Designing an antibody against a DUF1659 protein

The target is a DUF1659 domain-containing protein from Acidaminococcaceae: MAAVMNVLKRSLNVSIARGEDADGNPVSKTYTYSNVKPDAEPAKMLAAGKALGSLFDNEVTGFVVVERSSLTEE

Our starting antibody Fv, numbered sequentially along each chain, is: VH: EVQLVQSGAEVKKPGSSVKVSCKASGYTSTVNIFSWVRQAPGQGLEWMGEILISIGTIYYAQKFQGRVTITADESTSTAYMELSSLRSEDTAVYYCARLDLSEHGEMYWGQGTLVTVSS VL: NFMLTQPHSVSESPGKTVTISCTRSSGDIGLNYVQWYQQRPGSAPTTVIYRNTNRSSGVPDRFSGSIDSSSNSASLTISGLKTEDEADYYCQSYDLSSNRAVFGGGTKLTVL

Backbone model:
Amino acid sequence: MAAVMNVLKRSLNVSIARGEDADGNPVSKTYTYSNVKPDAEPAKMLAAGKALGSLFDNEVTGFVVVERSSLTEE
Amino acid sequence: EVQLVQSGAEVKKPGSSVKVSCKASGYTSTVNIFSWVRQAPGQGLEWMGEILISIGTIYYAQKFQGRVTITADESTSTAYMELSSLRSEDTAVYYCARLDLSEHGEMYWGQGTLVTVSS
Amino acid sequence: NFMLTQPHSVSESPGKTVTISCTRSSGDIGLNYVQWYQQRPGSAPTTVIYRNTNRSSGVPDRFSGSIDSSSNSASLTISGLKTEDEADYYCQSYDLSSNRAVFGGGTKLTVL
């Protein structure tokens, strides 16, 4: 019996600087781009994240890929 | 220079579907958003949806959710928009527009495709 | 979700200056870049301004874009107005919280 991991959902999170809170701490807001191809290469995802971040007139503070997968038997 | 060439005008009956293509040429960047925007006679521009081809992300305007399907072929830099269950108010010029995210973030427009829905 | 509101029409004489406003209904106009498109009758739109202030290639320097945080608006200013500037003008921004492009309703510019 072989276990198989199947990607169910993949999202690319782009975080954008949004100033500071009342205490002066930096604040970011995360924007999620859903339905990313399950086989998208990391280099393509990073390039897309940078490009999507360029639509903001604020600094990008980070990129995160979030993936949800199932485990099944073949 | 980037050029977007769309498929030709179509005349359709109510209840049918139409599929419009948009091919980008003269372009080598790998990151693009292809948007579909329509304009009914005498009206403004109405965004329908978009696809980021390189990672497959697709978004639709709520008004068209369930009737519009946007697809793409990355190897040919071609995007497609299919609108189903056509009605007379879908008569419009359909534009594709490409946002080049790799350099200046500038939008380039296709020539438009007239879709006429008549009995 | 936000809307972009433009005046329906503006007019001015050749050689004069016109400003077309684009007001964002909620959230900061400065968060997301604003583009301006020109559409002559029977033609596809073309970009004249992108990323708030940048002129597209081939666009004369008498076209300029600006952002005003106090009124939460963007503006397209056309100086030295020519009859060839007669067109519809649309502003556009991107609502990235809902991943959608937002277009203004358009402004018809008449050069009298």

All the structures and binding outcomes here are computed estimates, and none has been measured.

We begin by changing heavy-chain isoleucine 53 to glutamine and leucine 101 to isoleucine. Ile53 makes a backbone hydrogen bond to target Lys37, and Leu101 rests on the target's helical Ala51 and Leu55. The pair is predicted to be neutral, so the starting design remains the parent sequence, the one we build on. Ile101 now meets target Ala51, Leu52 and Ser54, but the Lys37 bond and the salt bridges of heavy-chain Glu74 disappear. Gains and losses may cancel.

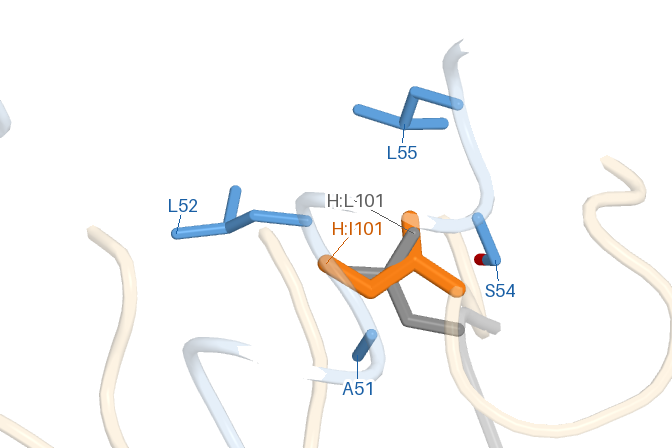
Heavy-chain leucine 101 (gray) to isoleucine (orange), with target Ala51, Leu52, Ser54 and Leu55 in blue. Here and below, any dashes link polar atoms that lie close in one sampled model; the discussion ignores those that don't recur across predictions.

Next come heavy-chain glycine 56 to asparagine and tyrosine 59 to phenylalanine. Gly56 grazes target Asn35 and Lys37, while Tyr59 lies against target Tyr33 and hydrogen-bonds to the Ser34 backbone. Predicted binding is about the same, and we keep neither. Phe59 retains the ring contact but lacks the bonding hydroxyl; Asn56, now against target Lys37, may compensate.

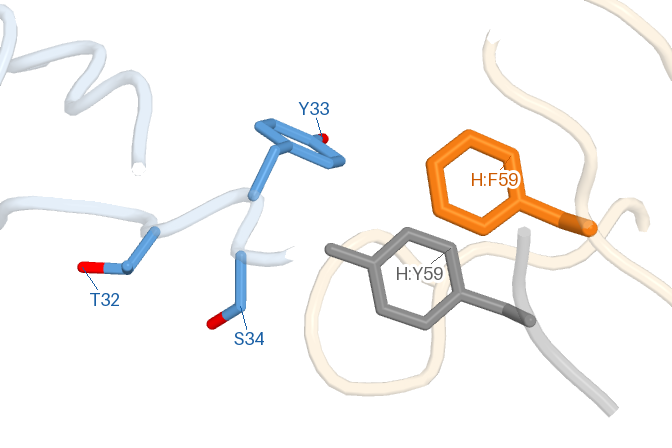
Heavy-chain tyrosine 59 to phenylalanine, beside target Tyr33 and Ser34.

Now consider heavy-chain isoleucine 55 to phenylalanine with light-chain tyrosine 33 to glycine. Ile55 nestles among target Val36, Met45 and Ala48, and the tyrosine covers target Leu55, Phe56 and Asp57. Predicted binding is weaker, and the parent sequence stands. The complex cannot be modelled reliably, so we can only suspect crowding at one site or lost packing at the other.

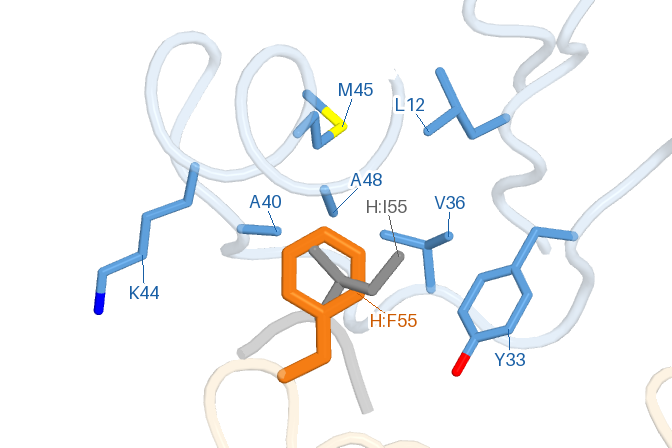
Heavy-chain isoleucine 55 to phenylalanine, with target Val36, Met45 and Ala48.

The fourth step takes heavy-chain threonine 57 to valine and light-chain tyrosine 33 to phenylalanine. Thr57 touches target Tyr33, and the light-chain tyrosine hydrogen-bonds to target Asp57. This is computed to be favorable, and both enter the parent sequence. Val57 shifts to target Val36. Phe33 gives up the Asp57 bond but spans target Ser54 through Asp57, bonding backbone to backbone with Leu55. Shedding a hydroxyl may help either residue settle against nonpolar neighbors.

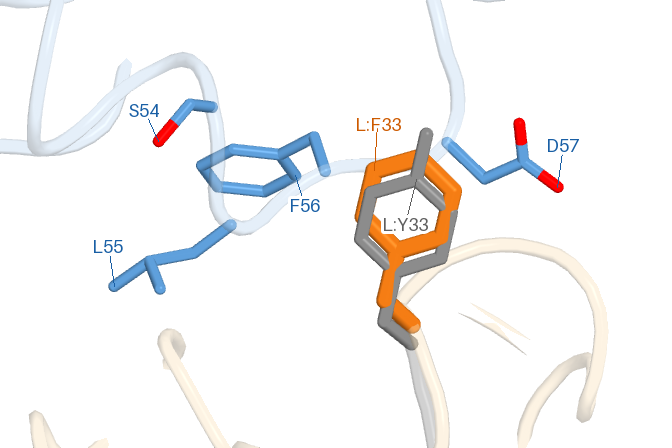
Light-chain tyrosine 33 to phenylalanine, alongside target Ser54 through Asp57.

What about heavy-chain isoleucine 33 to tyrosine and leucine 52 to arginine? The isoleucine brushes target Leu52, and the leucine sits on target Ala48 and Leu52. Predicted binding is far weaker, so both are discarded. There is no trustworthy structure to inspect, but a charge or a bulky polar ring plausibly fits poorly against this hydrophobic helix face.

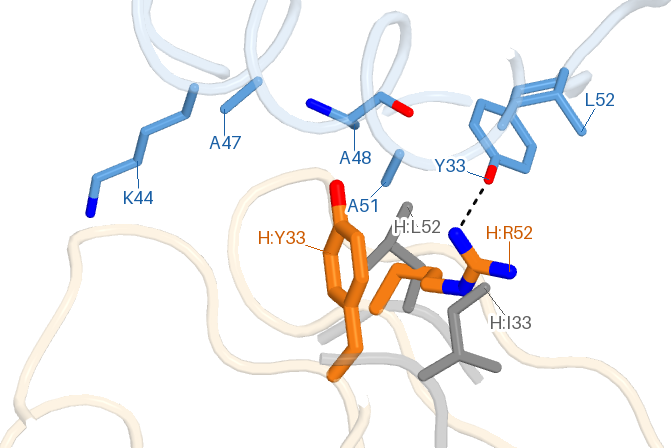
Heavy-chain leucine 52 to arginine and isoleucine 33 to tyrosine, with target Ala48, Ala51 and Leu52.

We turn to heavy-chain leucine 99 to tyrosine and light-chain asparagine 52 to valine. Leu99 just reaches target Leu55, and Asn52 hydrogen-bonds to target Asp57. The step is predicted to be deleterious and is dropped. Tyr99 leans on target Leu55, but Val52 makes no lasting contact, and heavy-chain Ile55 loses target Lys44. The missing bond or the added bulk could be responsible.

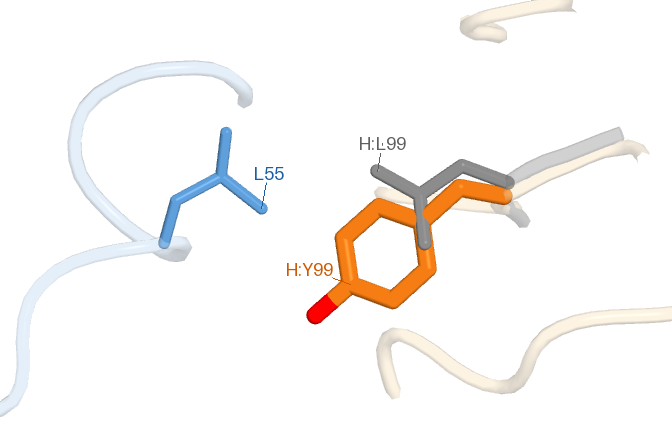
Heavy-chain leucine 99 to tyrosine, near target Leu55.

Then we have heavy-chain isoleucine 33 to phenylalanine and isoleucine 55 to leucine. Ile33 skims target Leu52, while Ile55 contacts target Val36, Ala40, Lys44, Met45 and Ala48. This variant is expected to be a weaker binder, and we leave it. Phe33 gains packing against target Leu52 and Leu55, but the new leucine misses Ala40 and Lys44. Isoleucine's branching may suit that pocket better, though the added ring could also be at fault.

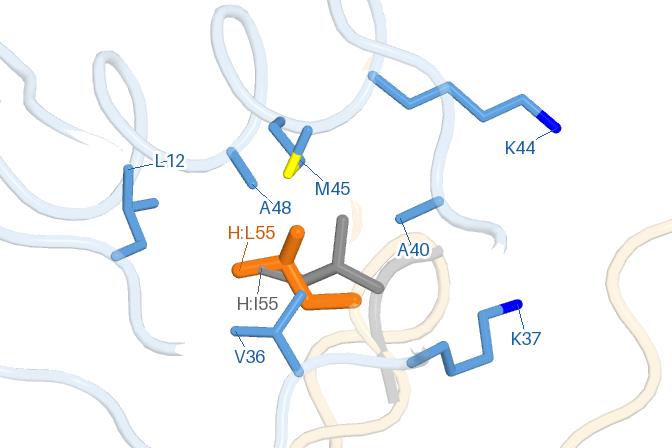
Heavy-chain isoleucine 55 to leucine, among target Val36, Ala40, Lys44, Met45 and Ala48.

The eighth step changes light-chain leucine 96 to methionine and asparagine 99 to histidine. Leu96 meets target Tyr31, Leu55 and Phe56; Asn99 only grazes target Thr32 and Tyr33. Predicted binding is stronger, and we carry both forward. Met96 adds target Tyr33 to its contacts, while His99 lies against that same ring and hydrogen-bonds to the Thr32 backbone. A flexible side chain and a polar ring probably cover this aromatic strand more fully, though we cannot divide the credit.

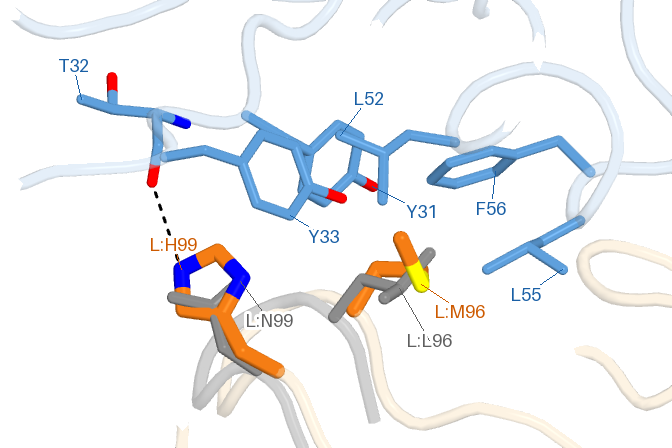
Light-chain leucine 96 to methionine and asparagine 99 to histidine, with target Tyr31, Thr32 and Tyr33.

Now take light-chain asparagine 32 to valine and serine 97 to aspartate. Asn32 has come to rest on target Phe56, and Ser97 lightly touches target Lys29 and Tyr31. The pair is predicted to be beneficial and joins the parent sequence. Val32 offers Phe56 a nonpolar partner, and Asp97 forms a salt bridge with Lys29. Either may outweigh light-chain Met96 losing its contact with target Tyr33.

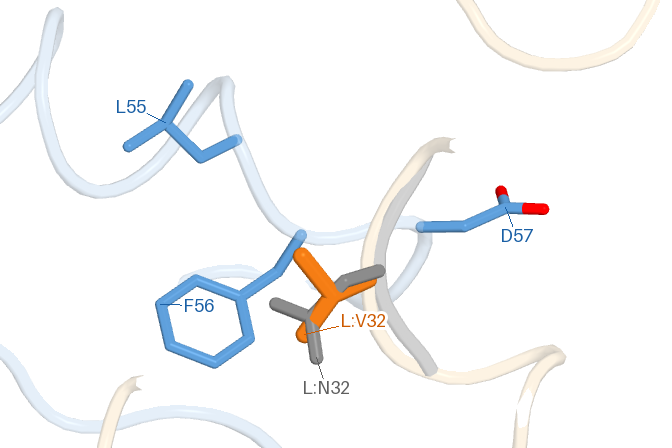
Light-chain asparagine 32 to valine, beside target Leu55, Phe56 and Asp57.

Next are heavy-chain isoleucine 33 to leucine and serine 54 to leucine. Both start with glancing contacts, Ile33 to target Leu52 and Ser54 to target Lys37, Lys44 and Ala48. The computed effect is neutral, so neither is adopted. The leucine at 54 presses on target Lys44 and Ala48, while Leu33 has no steady partner. Heavy-chain Ile55 and Glu74 both lose Lys44, suggesting contacts are merely traded.

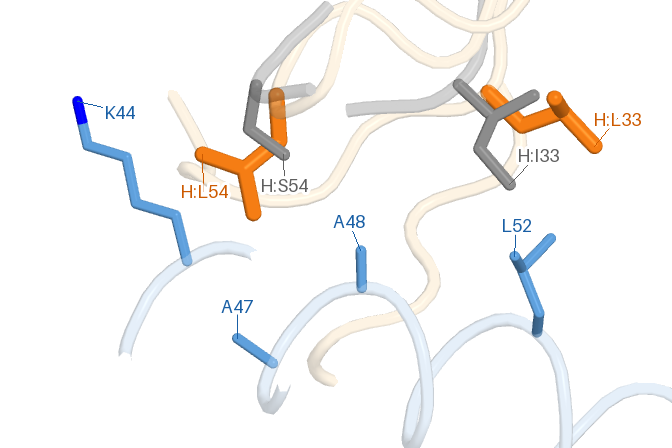
Heavy-chain serine 54 to leucine and isoleucine 33 to leucine, with target Lys44, Ala48 and Leu52.

Suppose we change heavy-chain isoleucine 53 to proline and light-chain leucine 31 to glutamate. Ile53 now only skims target Lys37, and Leu31 lies against target Arg18, Phe56 and Asn58. Predicted binding hardly moves, and the parent sequence stays. Pro53 remains peripheral. Glu31 gains a salt bridge to target Arg18 and a hydrogen bond to target Tyr31, perhaps offset by the cost of shedding water and the loss of the heavy-chain Glu74 salt bridge.

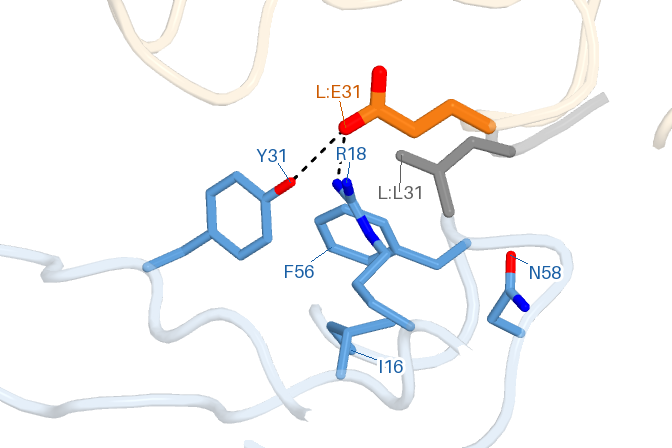
Light-chain leucine 31 to glutamate, near target Arg18, Tyr31 and Phe56.

The twelfth step pairs heavy-chain leucine 101 to glycine with light-chain phenylalanine 33 to histidine. Leu101 touches target Ala51 and Leu55, and Phe33 spans target Ser54 through Asp57. This is predicted to be neutral and is not retained. Gly101 surrenders most of its packing, and light-chain Arg51 loses its bond to the target Ser54 backbone. His33 may make up the difference with hydrogen bonds to target Ser54, Phe56 and Asp57.

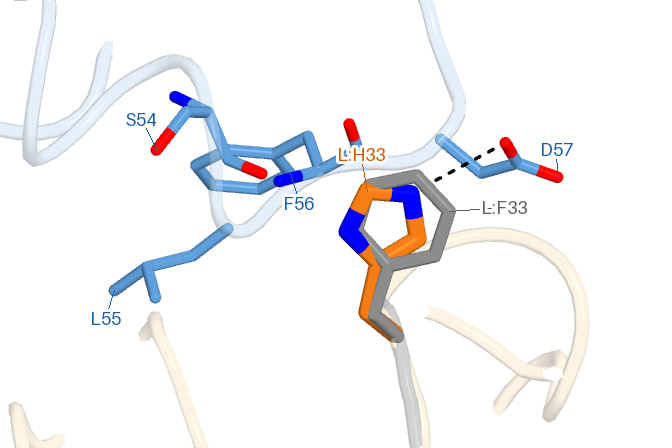
Light-chain phenylalanine 33 to histidine, with target Ser54 through Asp57.

How about heavy-chain leucine 99 to arginine with light-chain phenylalanine 33 to tryptophan? Both old residues touch target Leu55, the leucine only faintly. The combination is computed to be unfavorable, and we set it aside. Arg99 lies against Leu55, Trp33 adds bonds to the target backbone, and light-chain Arg51 again loses one. That loss was tolerated a moment ago, so charge beside a hydrophobic residue, or excess bulk, seems the likelier cause.

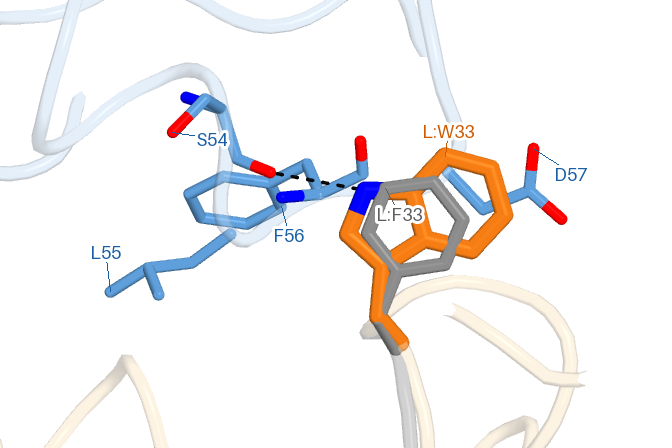
Light-chain phenylalanine 33 to tryptophan, beside target Ser54 through Asp57.

We move to heavy-chain serine 54 to isoleucine and light-chain valine 32 to isoleucine. The serine brushes target Lys37, Lys44 and Ala48, and the valine contacts target Phe56. Predicted binding is essentially unchanged, so neither replacement stays. Ile32 keeps Phe56, while Ile54 gains Lys44 as heavy-chain Ile55 and Glu74 lose it, apparently another even exchange.

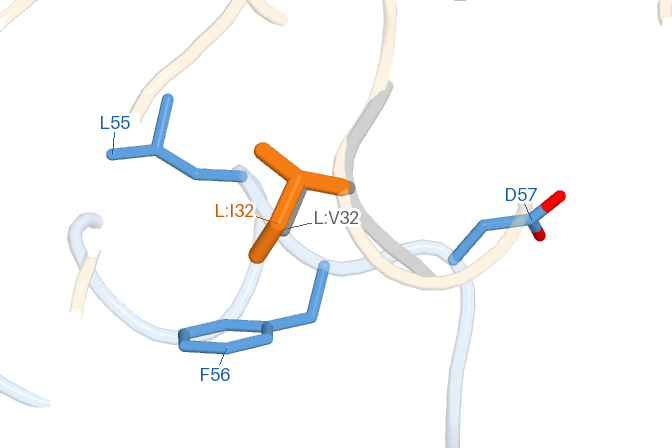
Light-chain valine 32 to isoleucine, near target Leu55, Phe56 and Asp57.

Now consider heavy-chain tyrosine 59 to valine and light-chain leucine 31 to isoleucine. Tyr59 bonds to the target Ser34 backbone, and Leu31 meets target Arg18, Phe56 and Asn58. Predicted binding is weaker, and both are rejected. Val59 has no stable contact, and Ile31 loses Asn58. Since phenylalanine was tolerated at 59, losing the ring may matter more than losing the hydrogen bond.

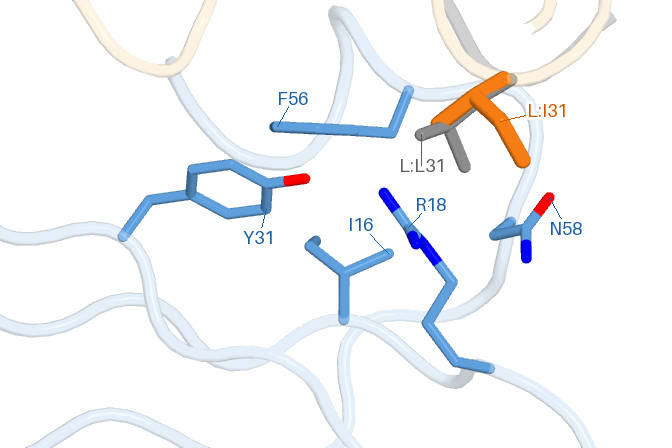
Light-chain leucine 31 to isoleucine, with target Arg18, Phe56 and Asn58.

The best design is therefore the one from step nine, with heavy-chain Val57 and light-chain Val32, Phe33, Met96, Asp97 and His99. Its interface is confidently modelled, and it is expected to be a far stronger binder than the start.

Its sequence is: VH: EVQLVQSGAEVKKPGSSVKVSCKASGYTSTVNIFSWVRQAPGQGLEWMGEILISIGVIYYAQKFQGRVTITADESTSTAYMELSSLRSEDTAVYYCARLDLSEHGEMYWGQGTLVTVSS VL: NFMLTQPHSVSESPGKTVTISCTRSSGDIGLVFVQWYQQRPGSAPTTVIYRNTNRSSGVPDRFSGSIDSSSNSASLTISGLKTEDEADYYCQSYDMDSHRAVFGGGTKLTVL

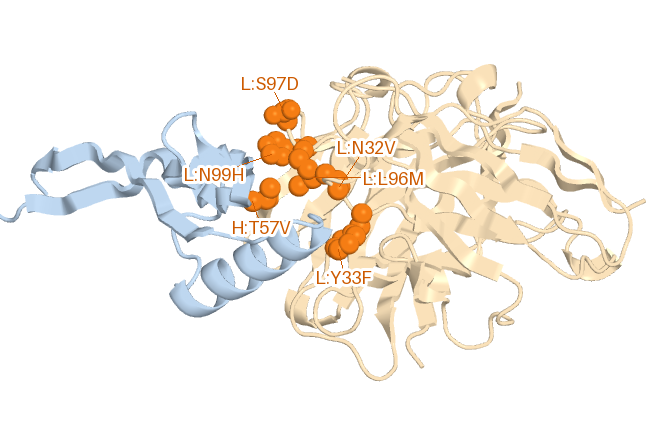
The final complex, with the target pale blue, the binder pale orange and the replaced side chains as orange spheres.

So what does this target want? Remembering that replacements always came in pairs, we can say the predictions favor hydrophobic cover for target Leu55 and Phe56, supplied by light-chain Leu31, Val32, Tyr94, Met96 and a modest ring at 33. They also favor aliphatic heavy-chain residues at 31, 52, 57 and 101, and isoleucine at 55, against the target's helix and Val36. Around that core, they favor light-chain Asp97 facing target Lys29, and rings at light-chain 99 and heavy-chain 59 that reach the target strand from Thr32 to Ser34.

Extra hydrophobic bulk at heavy-chain 54 shows no predicted gain. The predictions caution against large rings or arginine at heavy-chain 33, 52 and 99, against reshaping heavy-chain Ile55, and against removing the rings at light-chain 33 and heavy-chain 59.